The starting design was a 73-residue helical minibinder that lay against a DUF721 domain-containing protein from Chlamydiota, mainly through its first and fourth helices.

Target sequence: MSKPYSRTSRSYDGTEVTSHHINDLLPNVLSKIGKAYEQRSDLILAMWPIIIGPKLSALTQAVSFSSGVLVVKVKNSTLYSLLSQNDKPRLLSQLRQKFPRVEIKTILFRIG

Starting binder sequence: HHIKMTEDEVIDIIILLIIRLFGPPPTPLNEKAMESGIEVLKKHGLYEEFEKAAEGNEEAIKRFLEKILEYLQ

The two are predicted to dock like this:
Amino acid sequence: MSKPYSRTSRSYDGTEVTSHHINDLLPNVLSKIGKAYEQRSDLILAMWPIIIGPKLSALTQAVSFSSGVLVVKVKNSTLYSLLSQNDKPRLLSQLRQKFPRVEIKTILFRIG
Amino acid sequence: HHIKMTEDEVIDIIILLIIRLFGPPPTPLNEKAMESGIEVLKKHGLYEEFEKAAEGNEEAIKRFLEKILEYLQ
Repeated sequence: MSKPYSRTSRSYDGTEVTSHHINDLLPNVLSKIGKAYEQRSDLILAMWPIIIGPKLSALTQAVSFSSGVLVVKVKNSTLYSLLSQNDKPRLLSQLRQKFPRVEIKTILFRIG
Repeated sequence: HHIKMTEDEVIDIIILLIIRLFGPPPTPLNEKAMESGIEVLKKHGLYEEFEKAAEGNEEAIKRFLEKILEYLQ
């Protein structure tokens, strides 16, 4: 046994718990790195799994962030409809909370 | 008593940590950040502490993030 586990790996099953801790800590870290993260669209793209959650992360892909628009491809047309019509305001709010110094105008969902 | 990190180096490490914790689909930007992040970790002697955080332990993540803030310019 290479390493004892007291439970299933947090990365594998406990992503929701891990998401909560990094969600709580990350705004403080971002506030201290000044304006640099405002120009790092790759960081915003990387945060998508934290926003959408591990289950739905496998069915979506953040592909670009430009001019305040985050483009997300969605593999499933039912999920596309749900995200576009029902969840966009909540998801946009969560993104803005994590990146208060970045102008995020909207999330644009596309089937792909 | 360590060499200070730039803001971009901190961001590269944060992206690398997110990739390790959530395993997102690779993109060209994520691949570049992964390579840069590993180099930054080795440069500053943080690779082992990063690996503990990447396992997902809450306290290890907190300690790691607080430590990289100490290295921030």

All structures and binding effects described here were computed, and none was measured.

Along helix 1, binder Ile11 sat among target Ile33, Ala36, Tyr37, Arg40 and Leu43, while binder Asp8 and Asp12 formed salt bridges with that arginine. Binder Ile15, Ile18 and Phe22 continued the hydrophobic stripe toward target Ile50. Helix 4 followed the target from His21 to Ile33, and binder Leu29, in helix 2, rested on target Asp42 and Leu45. Each step applied script-chosen mutations to the running best, initially this design.

In terms of predicted binding, F22Q with I61L and L65F was neither a gain nor a loss. Binder Gln22 traded some aromatic packing for a hydrogen bond to target Ser19, Leu61 stayed peripheral, and Phe65 reached target Ile22 and Val29 as well as Leu25. The pose shifted, and gains may have offset losses. The starting design was retained.

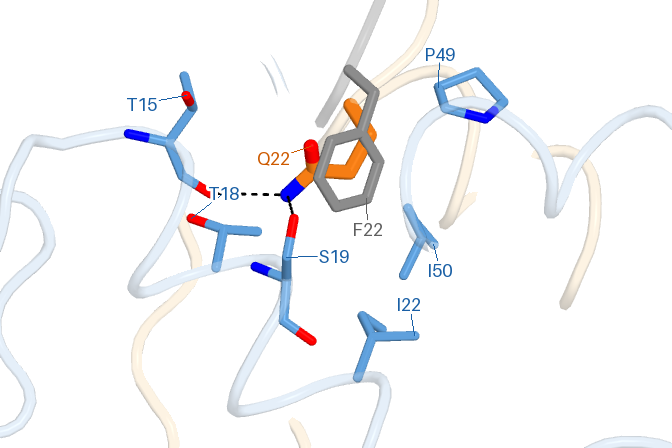
F22Q is shown near target Ser19, Pro49 and Ile50, with the old side chain gray, the new one orange and target residues blue. Each close-up shows one of several predicted models, with close polar atoms joined by dashes; a bond that most other predictions lack is treated as absent in the text.

When it came to D12L, I14V and P25K, predicted binding got far worse. No reliable pose emerged, so the new contacts were unknown. Leucine could not preserve the salt bridge from binder Asp12 to target Arg40, and valine offered less reach toward target Leu26, but the loop mutation might also have contributed.

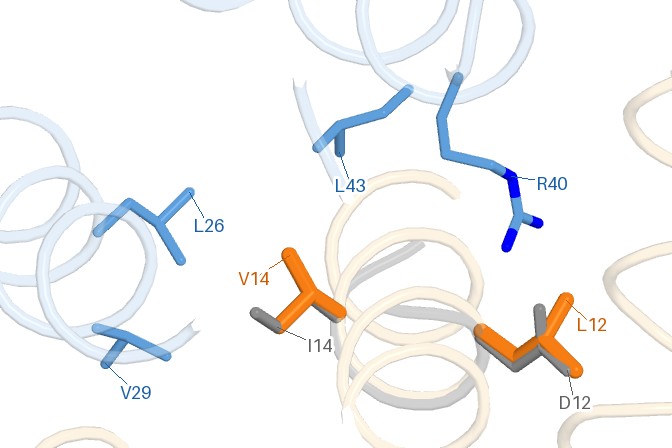
I14V and D12L are shown with target Leu26, Val29, Arg40 and Leu43.

With I18A, A54S and L69Q, modelled binding deteriorated. Binder Ile18 had covered target Ala46, Met47 and Ile50, whereas alanine reached only Ala46, probably leaving hydrophobic space unfilled. Binder Gln69 still touched target Val29 and hydrogen-bonded to Lys32, while binder position 54 stayed off the interface.

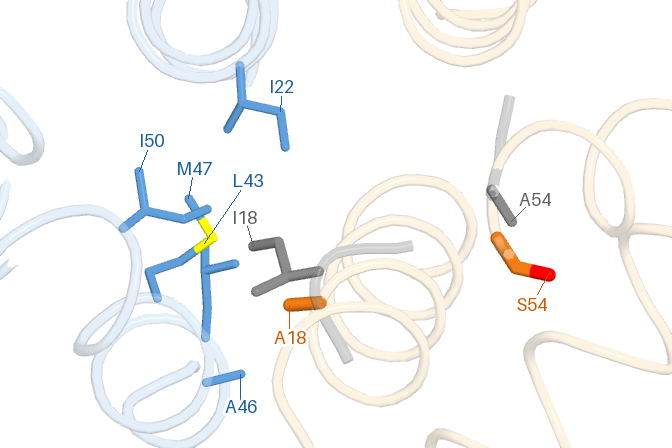
I18A and A54S are shown with target Ala46, Met47 and Ile50.

The variant carrying I18L and P24Q behaved as an improved binder in the prediction and became the running best. Binder Leu18 kept hydrophobic contact with target Ala46 and Met47. In the binder's loop, Pro24 had only grazed target Pro49, but glutamine lay against it and hydrogen-bonded to the backbone of target Ser57. This added attachment plausibly helped, although neither mutation was tested alone.

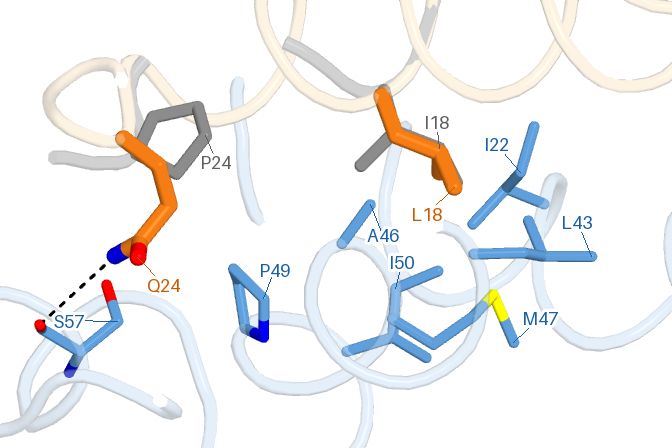
I18L and P24Q are shown with target Ala46, Met47, Pro49 and Ser57.

For computed binding, D12L with L18V and E58T was a large setback, and the binder could not be placed with confidence. The mutations removed an acidic partner of target Arg40, shortened the side chain facing target Met47 and replaced the glutamate bonded to target His21. Both steps containing D12L had lost the pose, which implicated the salt bridge without isolating it.

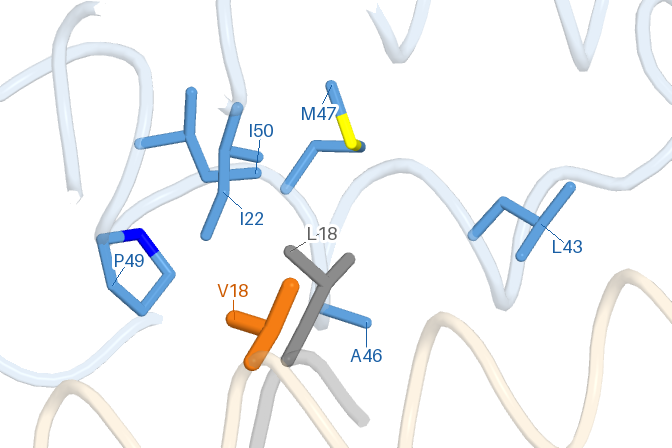
L18V is shown with target Leu43, Ala46 and Met47.

As for L29N and I61W, predicted binding stayed about where it was, and neither was kept. Binder Asn29 gave up the leucine's packing against target Asp42 and Leu45, while the larger Trp61 settled on target Thr18. The backbone of binder Gly56 lost its hydrogen bond to that threonine, so the changes may have cancelled.

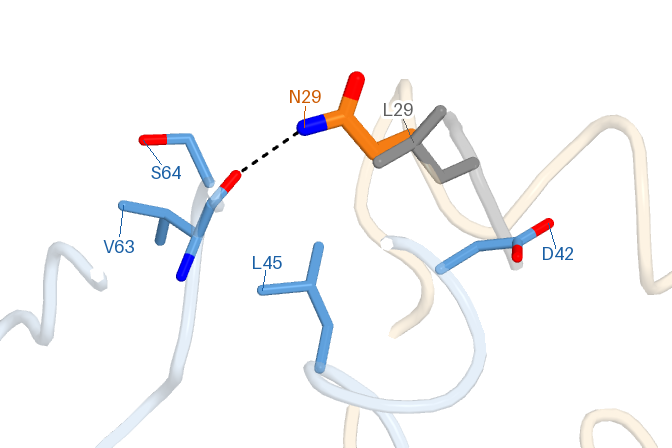
L29N is shown with target Asp42, Leu45 and Val63.

Under Q24F, L29Y and L65F, computed binding fell below the running best. Binder Phe24 lay against target Ala46 and Pro49 but could not hydrogen-bond to Ser57, and binder Tyr29 only brushed target Asp42. These losses apparently outweighed the broader packing of binder Phe65 on target Ile22, Leu25, Leu26 and Val29.

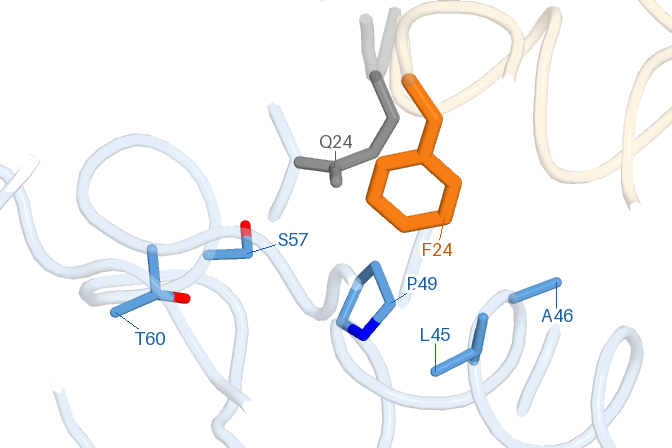
Q24F is shown with target Ala46, Pro49 and Ser57.

The E59K and I61F variant was modelled as roughly equivalent to the running best and was set aside. Binder position 59 made no lasting target contact with either charge. Binder Phe61 turned glancing contacts into packing against target His21, Ile22 and Leu25, a reminder that added contact need not improve a design.

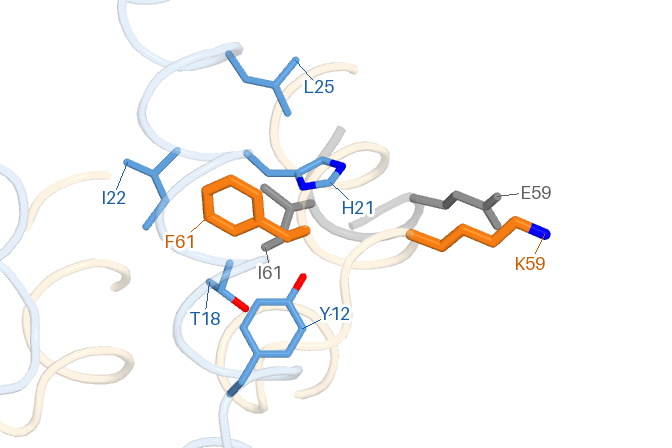
I61F and E59K are shown with target His21, Ile22 and Leu25.

In predicted binding, N30Y alone was neither an advance nor a retreat, and it was not adopted. Binder Asn30, in helix 2, had scarcely met target Asp42. Tyrosine covered target Asp42, Leu45 and Ala46 and bonded to the Ala46 backbone, but contacts around target Thr18 and Ser19 were rearranged, perhaps offsetting this.

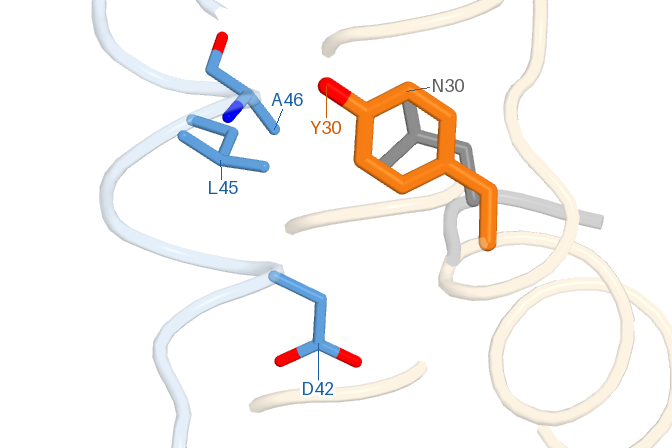
N30Y is shown with target Asp42, Leu45 and Ala46.

When F22Q was tried alone, expected binding hardly moved, so the phenylalanine stayed. Glutamine still lay against target Pro49 and Ile50, though no longer against Ser19 and Ile22. This end of binder helix 1 seemed not to require an aromatic ring.

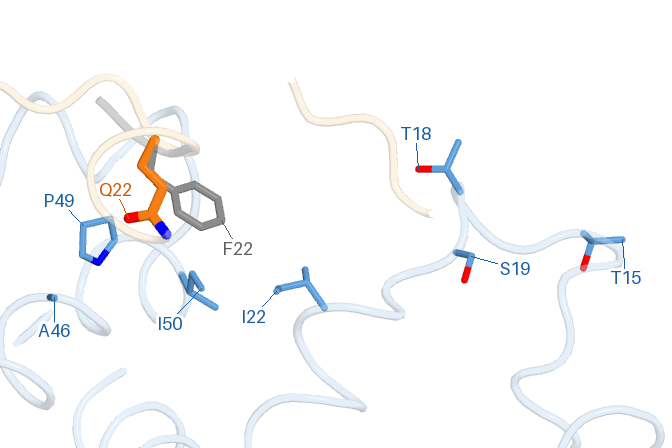
F22Q is shown with target Ser19, Ile22, Pro49 and Ile50.

With E7L, I11F and N30R, modelled binding deteriorated sharply. Binder Leu7 and Phe11 touched the same target residues as their predecessors, and Arg30 found no stable partner, so the contacts did not explain the loss. One possibility was that a rigid ring fitted poorly where isoleucine had sat.

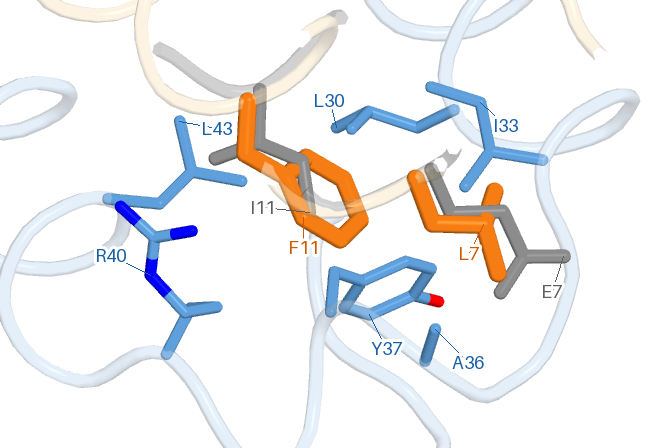
I11F and E7L are shown with target Ile33, Ala36, Tyr37 and Leu43.

The variant combining E7Q, F22Y and E58L was predicted to bind much like the running best and was not carried forward. Binder Gln7 remained on target Ile33 and Ala36, and binder Tyr22 bonded to the backbone of target Ser19. Binder Leu58 touched target His21 without the former hydrogen bond, suggesting that this bond was replaceable.

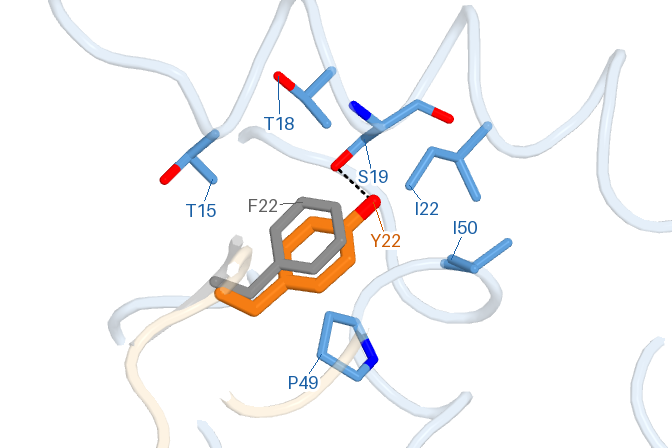
F22Y is shown with target Ser19, Pro49 and Ile50.

In terms of computed binding, D12E with F22Y was a move backward. Binder Glu12 kept the salt bridge to target Arg40 and no longer sat close to the like-charged target Asp42, while binder Tyr22 made no bond to target Ser19 this time. Since F22Y had been tolerated in the preceding combination, the longer acid was the likelier cause, though its contacts offered no clear reason.

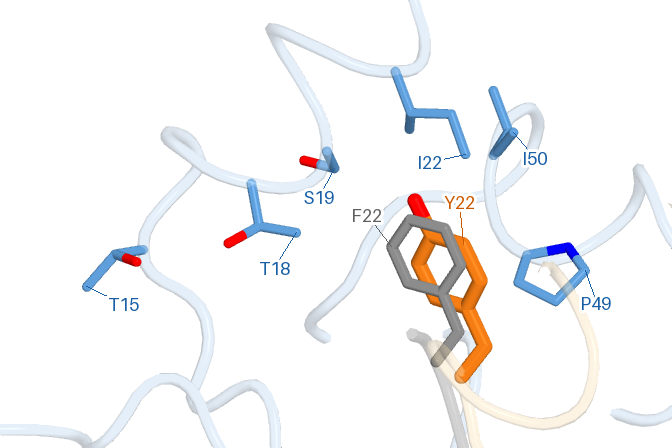
F22Y is shown with target Thr18, Ser19, Pro49 and Ile50.

When it came to E7P, L29E and L65F, predicted binding got better, and all three entered the running best. Binder Pro7, near the start of helix 1 where proline is more easily accommodated, stayed on target Ile33 and Ala36. Binder Glu29 only skimmed target Asp42. Binder Phe65 added target Ile22 and Leu26 to the leucine's contacts with Leu25 and Val29. Fuller coverage of that hydrophobic face was an attractive explanation, but L65F had also appeared in a neutral and a losing combination, so any benefit depended on its company.

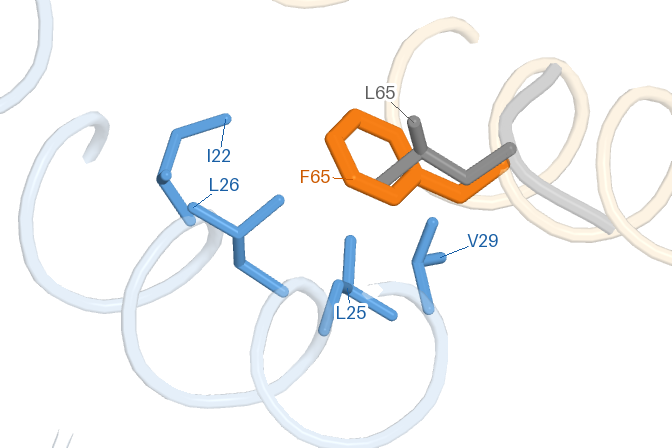
L65F is shown with target Ile22, Leu25, Leu26 and Val29.

After L18Y, A54S and F65I, computed binding dropped far below the running best. Binder Ile65 retained only target Leu25, and binder Ser54 again made no steady contact. Binder Tyr18 left target Ala46 to lie against Ile22, Met47 and Ile50. Other helix 1 contacts disappeared too, as though the bulky ring had displaced the helix.

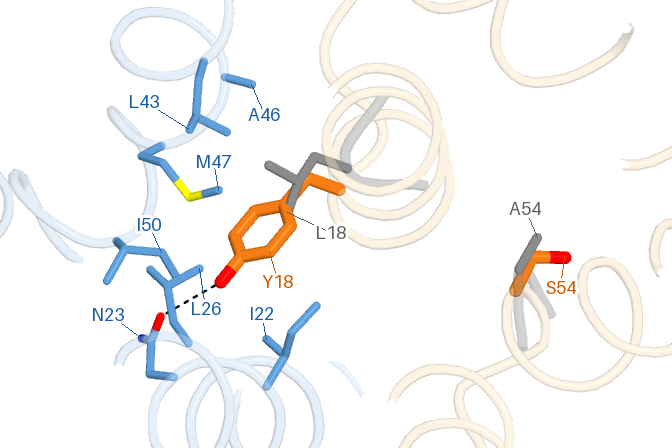
L18Y and A54S are shown with target Ile22, Ala46, Met47 and Ile50.

The I11Q and E55M variant behaved as a severely compromised binder in the calculation, which yielded no trustworthy pose. Binder Glu55 had been off the interface, whereas Ile11 had occupied a largely nonpolar site between target Ile33 and Leu43. The cost of burying a polar amide there was the likelier explanation.

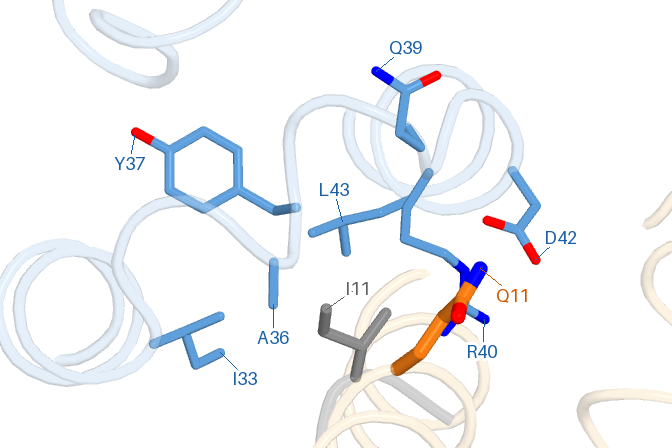
I11Q is shown laid onto the earlier design's pose, with target Ile33, Tyr37, Arg40 and Leu43.

For predicted binding, I11G with L18H and E58K was a large loss. Lacking a side chain, binder Gly11 hardly reached the site that isoleucine had filled, and binder His18 kept target Ala46 but lost Met47. Binder Lys58 touched target His21 without a hydrogen bond. Stripping hydrophobic packing from helix 1 probably did most of the damage.

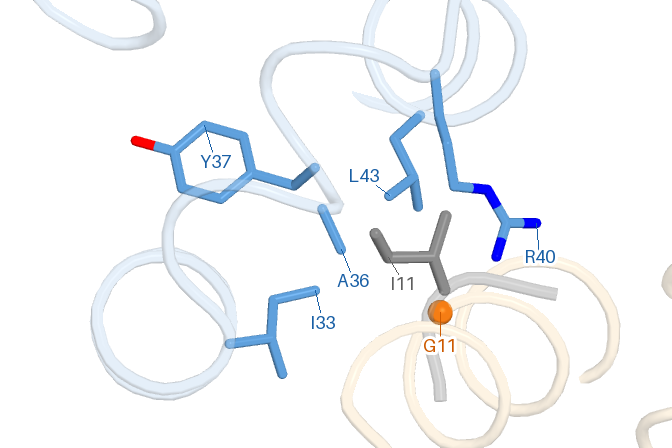
I11G is shown with target Ile33, Ala36, Tyr37, Arg40 and Leu43.

As for N30Q, modelled binding got better, and the variant became the running best. Longer than asparagine by one methylene, binder Gln30 lay against target Asp42 and hydrogen-bonded to its backbone, while binder Lys62 regained target Leu25. The gain belonged to this single mutation, and the extra reach was its probable source.

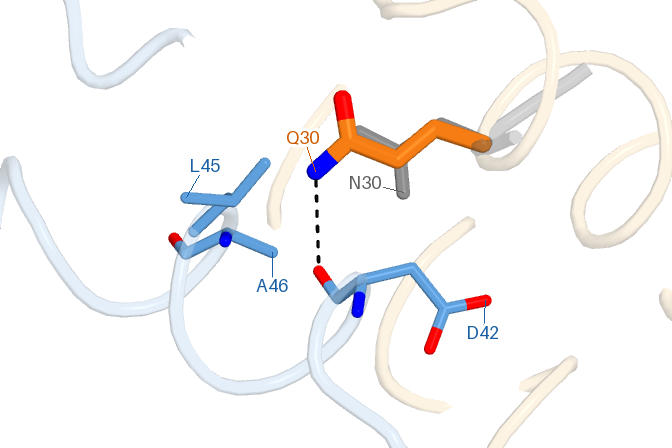
N30Q is shown with target Asp42, Leu45 and Ala46.

With Q30Y, predicted binding deteriorated. Binder Tyr30 bonded to the backbone of target Leu45 and Ala46 instead of Asp42, and binder Gln24 lost its bonds to the backbone of target Ser57 and Thr60. As in the earlier tyrosine step at this position, local contacts seemed to come at a cost elsewhere.

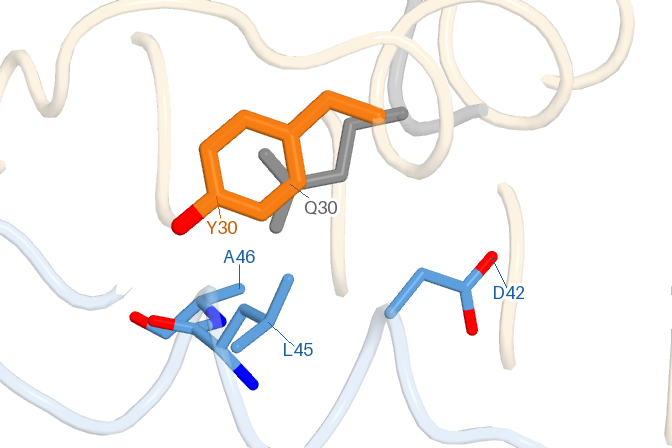
Q30Y is shown with target Asp42, Leu45 and Ala46.

The best design overall therefore carried E7P, I18L, P24Q, L29E, N30Q and L65F. It was predicted to bind far better than the starting design, with a confidently modelled interface.

Final binder sequence: HHIKMTPDEVIDIIILLLIRLFGQPPTPEQEKAMESGIEVLKKHGLYEEFEKAAEGNEEAIKRFFEKILEYLQ

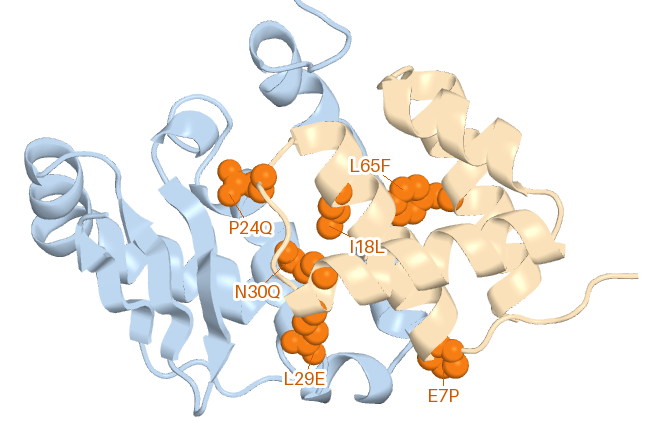
The whole final complex is shown with the target pale blue, the binder pale orange and the side chains that differ from the start as orange spheres.

Taken together, the predictions favored an aliphatic core on binder helix 1, with Ile11 between target Ile33 and Leu43 and binder Leu18 against target Ala46 and Met47. Beside it, binder Asp8 and Asp12 paired with target Arg40. On helix 4, the preferred design spread Phe65 across target Ile22, Leu25, Leu26 and Val29. At the edge, it used glutamines at binder positions 24 and 30 to reach the target backbone, although only the latter was isolated as a gain. Binder positions 22, 58 and 61 accepted some variation without benefit.

The predictions disfavored combinations that put glycine, a polar group or a ring at binder position 11, shrank position 18 or made it aromatic, or replaced Asp12. They also argued against exchanging either edge glutamine for an aromatic residue, even where the ring found new contacts.